Heavy- and light-chain changes in an antibody against an MftR C-terminal domain-containing protein

The target is an MftR C-terminal domain-containing protein from Anaeromyxobacter, and the stretch used here may be only one domain of it. The binder is an antibody Fv, a heavy and a light variable domain. Every structure and outcome below was computed by a prediction model; none has been tested at the bench. Numbering runs sequentially along each chain.

Target sequence: MLDAVMIGGRELRPAPLTLRGIHALMKAGHVSKLPGYAELPDHEQLVLMVGFVAAALGVEESWLWDNVGVADFDALRRLFEGVLLASRLVGEKPEPGEAVSR

Starting binder: VH: EVQLVQSGAEVKKPGSSVKVSCKASGYTFGIQGLHWVRQAPGQGLEWIGYIRPFDDDKKYAQKFQGRVTLTSDKSTSTAYMELSSLRSEDTAVYYCAREGFFSGSPGVWGQGTTVTVSS VL: DIQMTQSPSSLSASVGDRVTITCRASEHIDDKLSWYQQKPGKVPKLLIYNADNLEEGVPSRFSGSGSGTDFTLTISSLQPEDVATYYCQHRKGGIMTFGQGTRLEIK

Folding the sequences together gives this model.
């Protein structure tokens, strides 16, 4: 779940948000948009993804904007998911074939 | 590790109400909405509504507006669906399901609660 | 609320066949359509969201296409374990509706 990814020649590992990270995201107005993420326009989704990854990992947002290419998008998305999981903001998906009855 | 465990089967008379619980575990009960979906015997899936525990955001299918109440208790990580003025056509299996963060769609399902409405 | 109409209501096909199920929305829903599989006695399983995004762990023989009002689920080579009822589901304006379902059986 918290596997490292390669982006722009760097190995990046998901990390939980700290108070400093959360504070930065709050000032940017990003925290209030996290609920209902799936309903946001694509460009707003990307802005949140970059913002959360930068805040959690201590990476400059400008570096992400400049160095994440189209080929790296899936890696960035996995990194974002890892940040959310590590911060306990979302839950893991169940194993395939989960039973119906109790 | 992520689980949604629902309350047990109910047998109800027409005109009464039922309250089904859905206890979430294995994740933070917050920003991923919980959906309620029912399935009558031999029939398809029917969406009832959702609640998001983080900010108490709620939406209901038009068919159920006025008869259904969705609530949640963050301290127990439990969501509730109460359906009033029951009729025989409300006989169904009632599911809770957590939406996926990226999909926005029900992705993790509870085991279902059978509600039987009969005179 | 938006209505979702699936075609066909049921079908039989042989192992290895290409299977196509369609879903039509009563109004434009962009790409906000999901596909579910429900096997007998099991809870529904999300296969595809936003019309063509394959959910993690779903076999690559499943694919989705479409936007607006007309959507398609394709199974490129039918397997025995694909016997199920398939549902489309839209989301728009916070409201969701399932299609009536398509029952798929093996000949």
């Amino acid at each position: 779940m918290l596997d490292a990814v390669m982006i722009g020649g760097r190995e990046l590992r998901p990390a939980p948000l700290t108070l400093r990270g959360i504070h930065a995201l709050m000032k940017a107005g990003h925290v209030s948009k996290l609920p209902g993420y799936a309903e946001l326009p694509d460009h707003e989704q990307l802005v949140l993804m970059v913002g959360f990854v930068a805040a959690a990992l201590g990476v400059e947002e400008s570096w992400l904007w400049d160095n994440v290419g189209v080929a790296d998008f899936d890696a960035l998305r996995r990194l974002f998911e890892g940040v959310l999981l590590a911060s306990r903001l979302v839950g893991e998906k169940p194993e395939p074939g989960e039973a119906v009855s109790r | 590790e992520v689980q949604l465990v629902q309350s047990g089967a109910e047998v109800k008379k027409p005109g009464s109400s039922v309250k089904v619980s859905c206890k979430a575990s294995g994740y933070t009960f917050g920003i991923q909405g919980l959906h309620w979906v029912r399935q009558a015997p031999g029939q398809g899936l029917e969406w009832i509504g959702y609640i998001r525990p983080f900010d108490d955001d709620k939406k209901y299918a038009q068919k159920f507006q006025g008869r259904v109440t969705l609530t949640s208790d963050k301290s127990t990580s439990t969501a509730y669906m109460e359906l009033s003025s029951l009729r025989s056509e409300d006989t169904a299996v009632y599911y809770c399901a957590r939406e996926g963060f990226f999909s926005g769609s029900p992705g993790v399902w509870g085991q279902g609660t059978t509600v039987t409405v009969s005179s | 609320d938006i209505q979702m109409t699936q075609s066909p209501s049921s079908l039989s096909a042989s192992v290895g066949d290409r299977v196509t199920i369609t879903c039509r929305a009563s109004e434009h829903i962009d790409d906000k359509l999901s596909w579910y599989q429900q096997k007998p006695g099991k809870v529904p399983k999300l296969l595809i969201y936003n019309a063509d995004n394959l959910e993690e762990g779903v076999p690559s023989r499943f694919s989705g296409s479409g936007s607006g009002t007309d959507f398609t689920l394709t199974i490129s080579s039918l397997q025995p374990e694909d016997v199920a009822t398939y549902y489309c589901q839209h989301r728009k304006g916070g409201i969701m509706t399932f299609g009536q379902g398509t029952r798929l059986e093996i000949k």

The site on the target combines helix residues (V31, S32, L34, Y37, A38, E39, R77, F80, E81, L84) with loop residues (P35, G36 and R88 through P94). It offers a greasy patch around L34, Y37, F80, L84 and V90, with charges at its borders: E39, R77, E81 and K93.

In the starting model, the heavy chain covered most of this. In CDR-H3, F101 lay on the greasy patch, F102 sat beside it against Y37, R77, F80 and E81, R98 reached G91 and E92, and V108 met P94. In CDR-H1, I31 touched L34, P35 and L89, while T28 and Q32 hydrogen-bonded to the target's backbone. In CDR-H2, R52 and F54 rested on P35. The light chain added polar contacts: Y49 with R77, E55 with K93, and R91 with A38 and E39.

1. The first candidate carried heavy F101→V, in CDR-H3. The phenylalanine had been packed against L34, Y37, F80, L84 and V90 of the target. The candidate was predicted to bind far worse, so the parent was kept. The model could not place V101 reliably, so no new contacts can be read. Valine is smaller and has no aromatic ring, so it probably covered too little of the greasy patch.

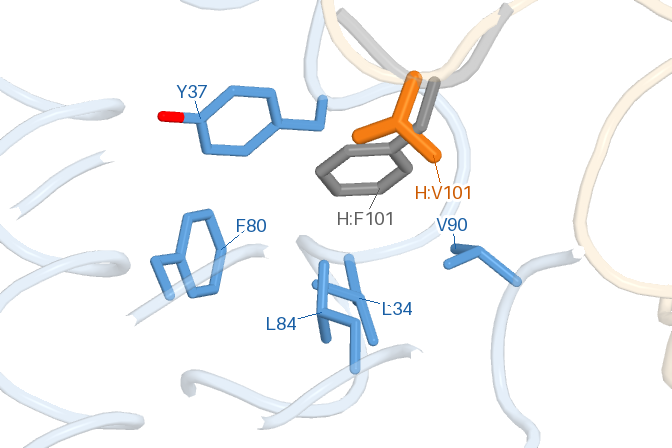
Heavy F101→V laid onto the parent's pose: old side chain gray, new one orange, target residues L34, Y37, F80, L84 and V90 blue. Here and below, any dashes link polar atoms that lie close in one sampled model; the text counts only contacts that most of the models share.

2. Next came light R91→K, in CDR-L3. The arginine's side chain had hydrogen-bonded to the backbone of target A38 and formed a salt bridge with E39. This candidate, too, was predicted to bind far worse, and the parent stayed. K91 had no dependable placement. Lysine keeps the positive charge but has fewer groups for hydrogen bonding, so charge alone was probably not enough.

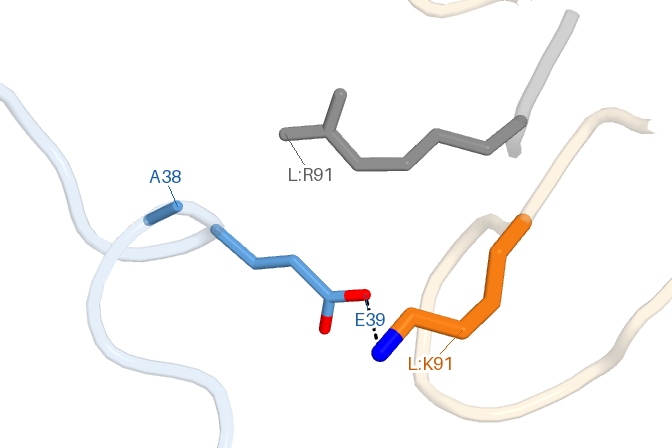
Heavy-light interface close-up of light R91→K, with target residues A38 and E39.

3. The third candidate had heavy P53→A, in CDR-H2, where the proline had no lasting contact with the target. It was predicted to bind better and became the new parent. A53 made no lasting contact either, but the binder shifted. Light E56 now packed on P96, and the backbone of light G93 hydrogen-bonded to E39; light E55 lost its salt bridge with K93, and light R91 its hydrogen bond to A38. These swaps do not clearly explain the gain. Alanine lacks proline's rigid ring, which may have let the loop settle differently.

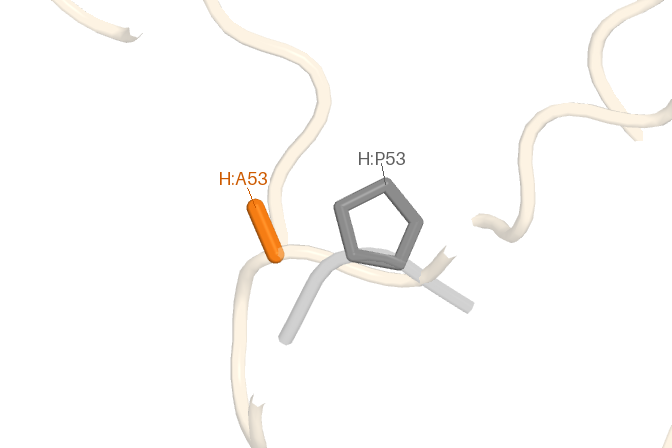
Heavy P53→A, with no target residue near enough to be drawn.

4. Heavy I31→V, in CDR-H1, followed. In the new parent, the isoleucine packed on L34, P35, L89 and V90. The candidate was predicted to bind far worse and was dropped. V31 still met L34 and P35, and its backbone hydrogen-bonded with that of L89, but contact with V90 was gone. The pose moved, costing heavy R98 its packing on G91 and light E56 its packing on P96. Valine is slightly smaller, so lost greasy surface is a likely part of the cause.

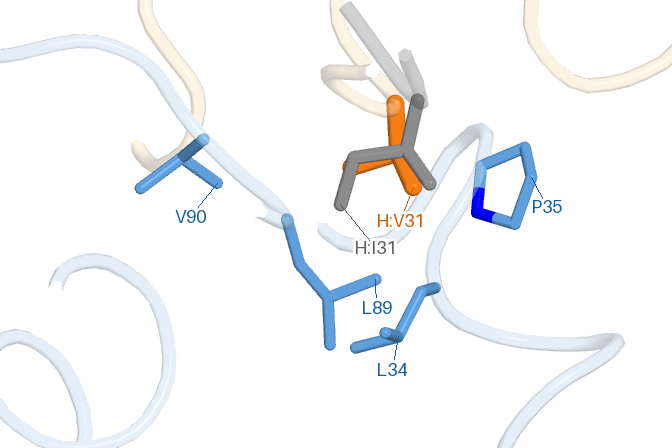
Heavy I31→V beside target residues L34, P35, L89 and V90.

5. The next change was heavy F102→Y, in CDR-H3, which adds one hydroxyl to a ring packed on Y37, R77, F80 and E81. The candidate was predicted to bind far worse, leaving the parent in place. Y102 could not be placed with any certainty. The likely problem is the added polar group, in a spot where the plain ring had suited its neighbors.

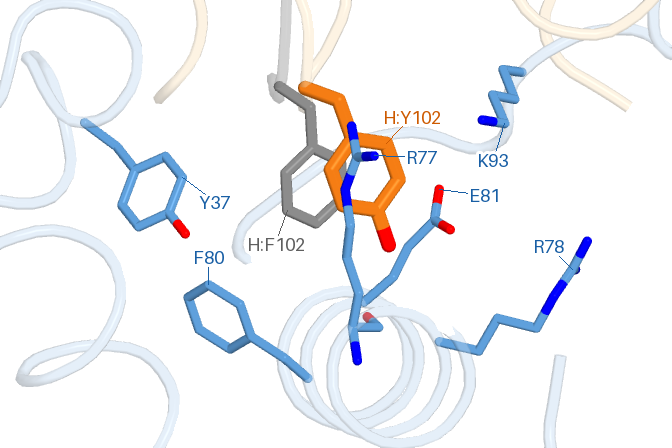
Heavy F102→Y laid onto the parent's pose, near target residues Y37, R77, F80 and E81.

6. Heavy D55→N, in CDR-H2, swapped a charged side chain for a neutral one of nearly the same size. The aspartate had only grazed P35. The candidate was predicted to bind better, and it became the parent. N55 packed on P35, and the pose shifted. Heavy R52 gained contact with G36 and a salt bridge with E39, and heavy F54 reached V31; heavy I31 let go of P35 and V90, and light E56 of P96. Removing a negative charge probably made packing on the nonpolar proline easier.

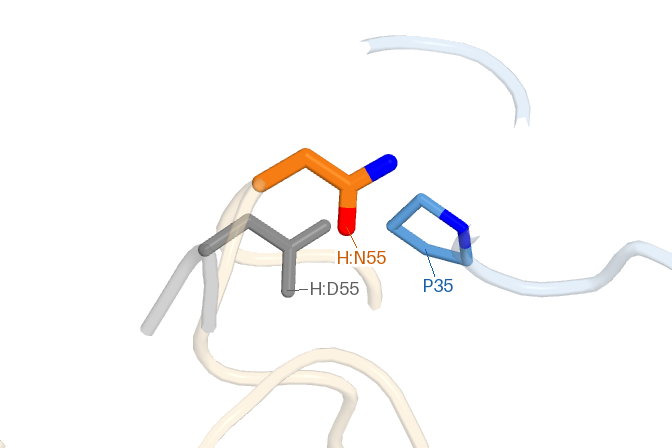
Heavy D55→N beside target residue P35.

7. Heavy F102→Y was then tried in this new parent, where the phenylalanine again packed on Y37, R77, F80 and E81. It was again predicted to bind far worse, and the parent did not change. Y102 held no lasting contact in a shifted pose, and heavy Y27 and Q32 lost their contacts with G91 and V90. The repeat fits the earlier inference that a hydroxyl is poorly tolerated here.

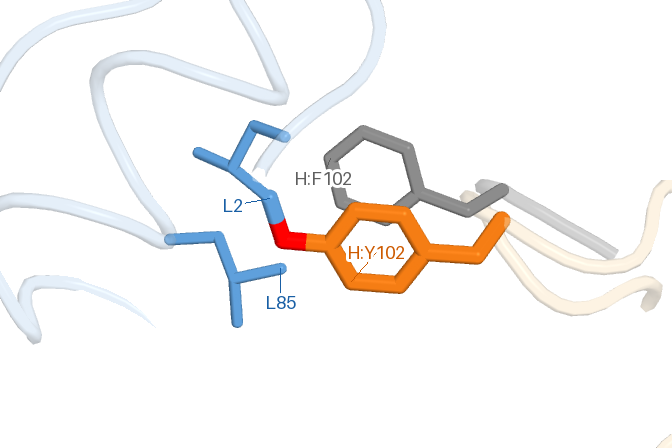
Heavy F102→Y in its new pose with the old binder overlaid, near target residues L2 and L85.

8. Heavy V108→W, late in CDR-H3, replaced a small greasy residue that packed on P94 with a large aromatic one. The candidate was predicted to bind about as well as the parent, which was retained. W108 packed on both K93 and P94 after a shift in pose. The larger surface found an extra neighbor, but this apparently brought no net benefit.

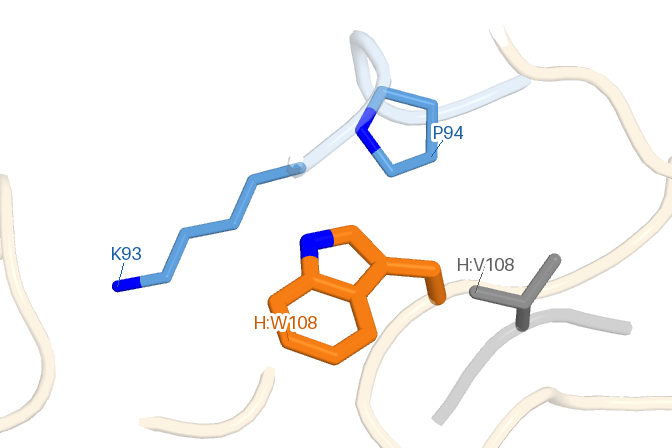
Heavy V108→W beside target residues K93 and P94.

9. Heavy F102→R put a long, positively charged side chain where the phenylalanine met Y37, R77, F80 and E81. The candidate was predicted to bind worse, though not drastically, and was not carried forward. R102 formed a salt bridge with E81 but sat near the like-charged R77, and it no longer packed on Y37 or F80. The new salt bridge probably repaid only part of the lost greasy contact and the repulsion.

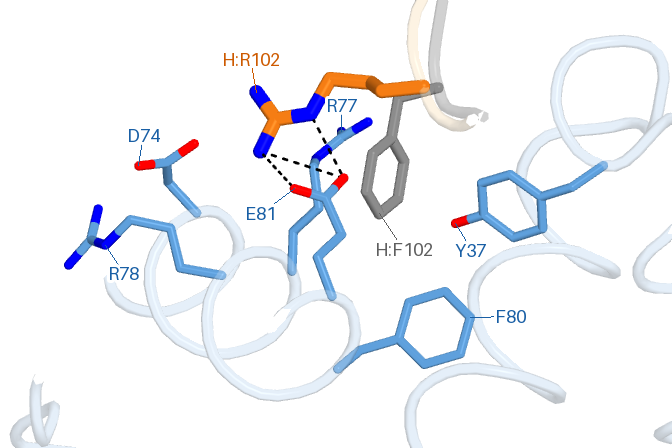
Heavy F102→R among target residues Y37, R77, F80 and E81.

10. Heavy F101→P returned to the side chain lying on L34, Y37, F80, L84 and V90. The candidate was predicted to bind far worse, and the parent held. P101 had no reliable placement. Proline is smaller, not aromatic and stiffens the backbone, so it probably could not fill the phenylalanine's role.

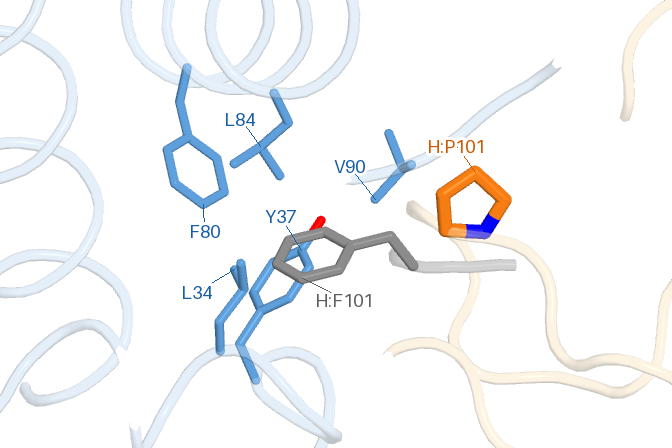
Heavy F101→P beside target residues L34, Y37, F80, L84 and V90.

11. Heavy Y50→W, in CDR-H2, changed a residue that only brushed E39. Even so, the candidate was predicted to bind far worse, and the parent remained. W50 made no lasting contact, and the pose shifted: heavy Y27 and R98 lost their packing on G91, and heavy R52 lost G36. The bulkier side chain may have disturbed its neighbors within the antibody, since its own contact with the target was slight from the start.

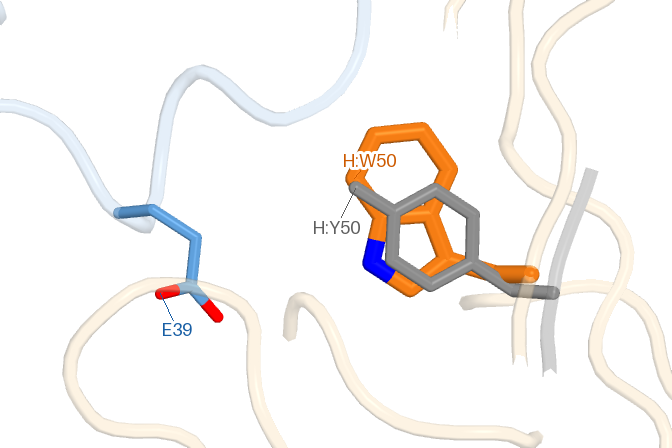
Heavy Y50→W near target residue E39.

12. Heavy F101→Y kept the aromatic ring on the greasy patch and added a hydroxyl. The candidate was predicted to bind far worse and was set aside. Y101 could not be placed dependably. Because the ring itself was preserved, the added polar group is the likely culprit.

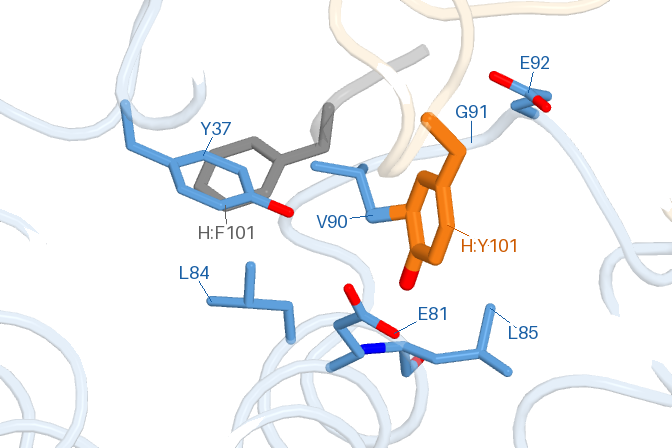
Heavy F101→Y, with target residues including Y37, L84, V90 and G91.

13. Heavy F101→H offered a smaller, more polar ring at the same position, in place of the phenylalanine's contacts with L34, Y37, F80, L84 and V90. This candidate was also predicted to bind far worse, so the parent stood. H101 had no trustworthy placement. Histidine's polarity probably suits these greasy neighbors badly.

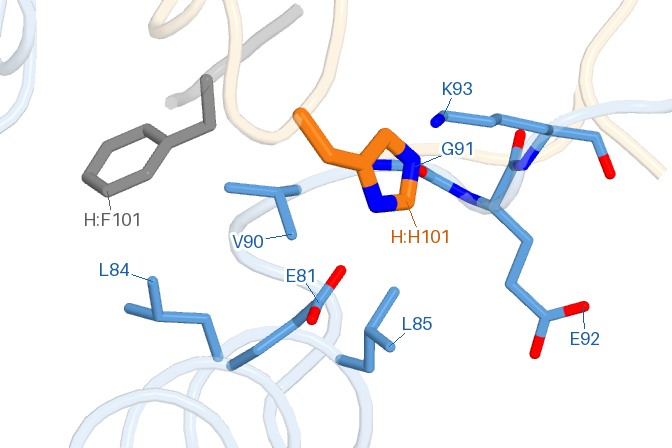
Heavy F101→H laid onto the parent's pose, with target residues including L84, L85, V90 and G91.

14. Heavy F101→M tested a flexible, greasy side chain without a ring. The candidate was predicted to bind worse, but by less than the other changes tried at this position so far; the parent was kept. M101 still packed on L34, Y37, L84 and V90 but lost F80. Staying nonpolar probably softened the penalty, while the missing ring left the patch less well covered.

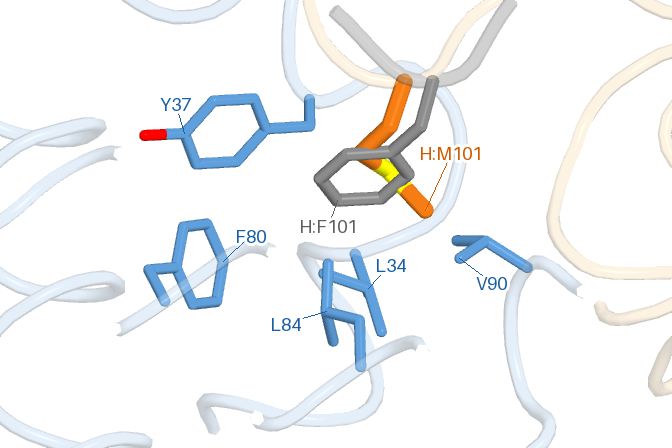
Heavy F101→M beside target residues L34, Y37, F80, L84 and V90.

15. Heavy I31→L kept the size and greasiness of a residue that, in this parent, packed on L34 and L89. The candidate was predicted to bind worse, and the parent stayed. L31 touched L34, L89 and also P35, while heavy Y27 lost its packing on G91. The direct contacts do not account for the loss; leucine branches at a different point, so side-chain shape may matter here.

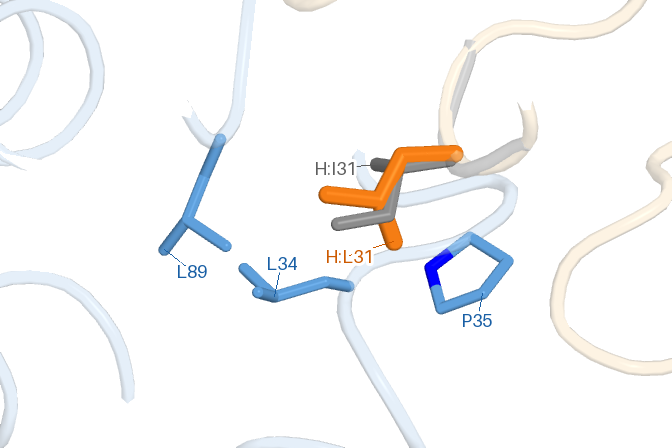
Heavy I31→L beside target residues L34, P35 and L89.

16. Heavy F101→W placed a larger aromatic side chain on the patch formed by L34, Y37, F80, L84 and V90. The candidate was predicted to bind far worse and was not adopted. W101 touched all five of those residues, but the pose shifted. Heavy R98 lost its contacts with G91 and E92, and heavy V108 lost P94, while heavy T28 gained packing on R88. The extra bulk probably pushed neighboring contacts out of place.

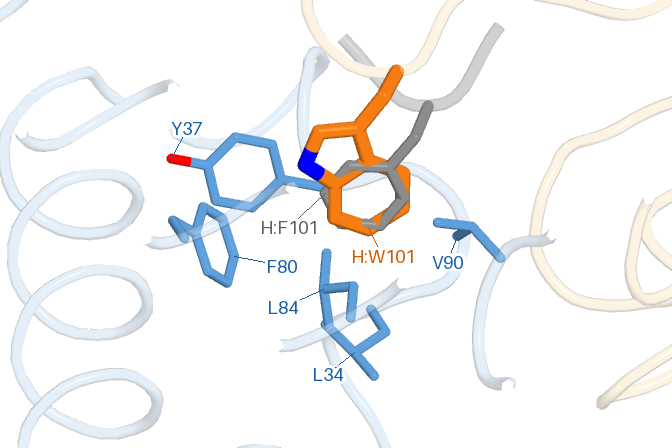
Heavy F101→W beside target residues L34, Y37, F80, L84 and V90.

The best design overall was therefore the parent set in trial 6, carrying heavy P53→A and D55→N. It was predicted to bind far better than the starting binder.

Final binder: VH: EVQLVQSGAEVKKPGSSVKVSCKASGYTFGIQGLHWVRQAPGQGLEWIGYIRAFNDDKKYAQKFQGRVTLTSDKSTSTAYMELSSLRSEDTAVYYCAREGFFSGSPGVWGQGTTVTVSS VL: DIQMTQSPSSLSASVGDRVTITCRASEHIDDKLSWYQQKPGKVPKLLIYNADNLEEGVPSRFSGSGSGTDFTLTISSLQPEDVATYYCQHRKGGIMTFGQGTRLEIK

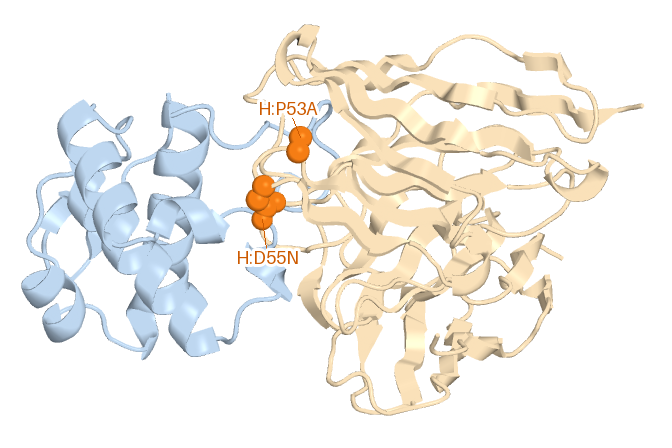
The final complex, with target pale blue, binder pale orange, and the changed side chains at heavy 53 and 55 as orange spheres.

What this target wants from a binder

The predictions favor a heavy chain that anchors the interface through CDR-H3. At heavy 101, they favor phenylalanine: smaller, polar and bulkier replacements all lost ground, and methionine, greasy but without a ring, lost least. Heavy 102 also favors phenylalanine. A hydroxyl there was heavily penalized in two different parents, and arginine's salt bridge with E81 did not make up for the ring.

Heavy 31 favors isoleucine over both valine and leucine, which suggests that size and shape both count against L34 and L89. On the light chain, position 91 favors arginine over lysine, although only that one swap was tried, and in the starting binder.

In CDR-H2, the predictions favor a neutral asparagine at 55, against P35, and alanine over proline at 53, though contacts do not explain the latter. Heavy R52 pairs with E39 in the final model, a contact that appeared along with D55→N but was never tested by itself. Heavy 50 is best left as tyrosine rather than tryptophan, even though it hardly meets the target. Heavy 108 looks tolerant, since valine and tryptophan came out alike.

The things to avoid, then, are polar groups on the greasy patch, positive charge near R77, and extra bulk that shifts the pose. Keeping every contact at one position is no guarantee: W101 did so and was still predicted to bind far worse.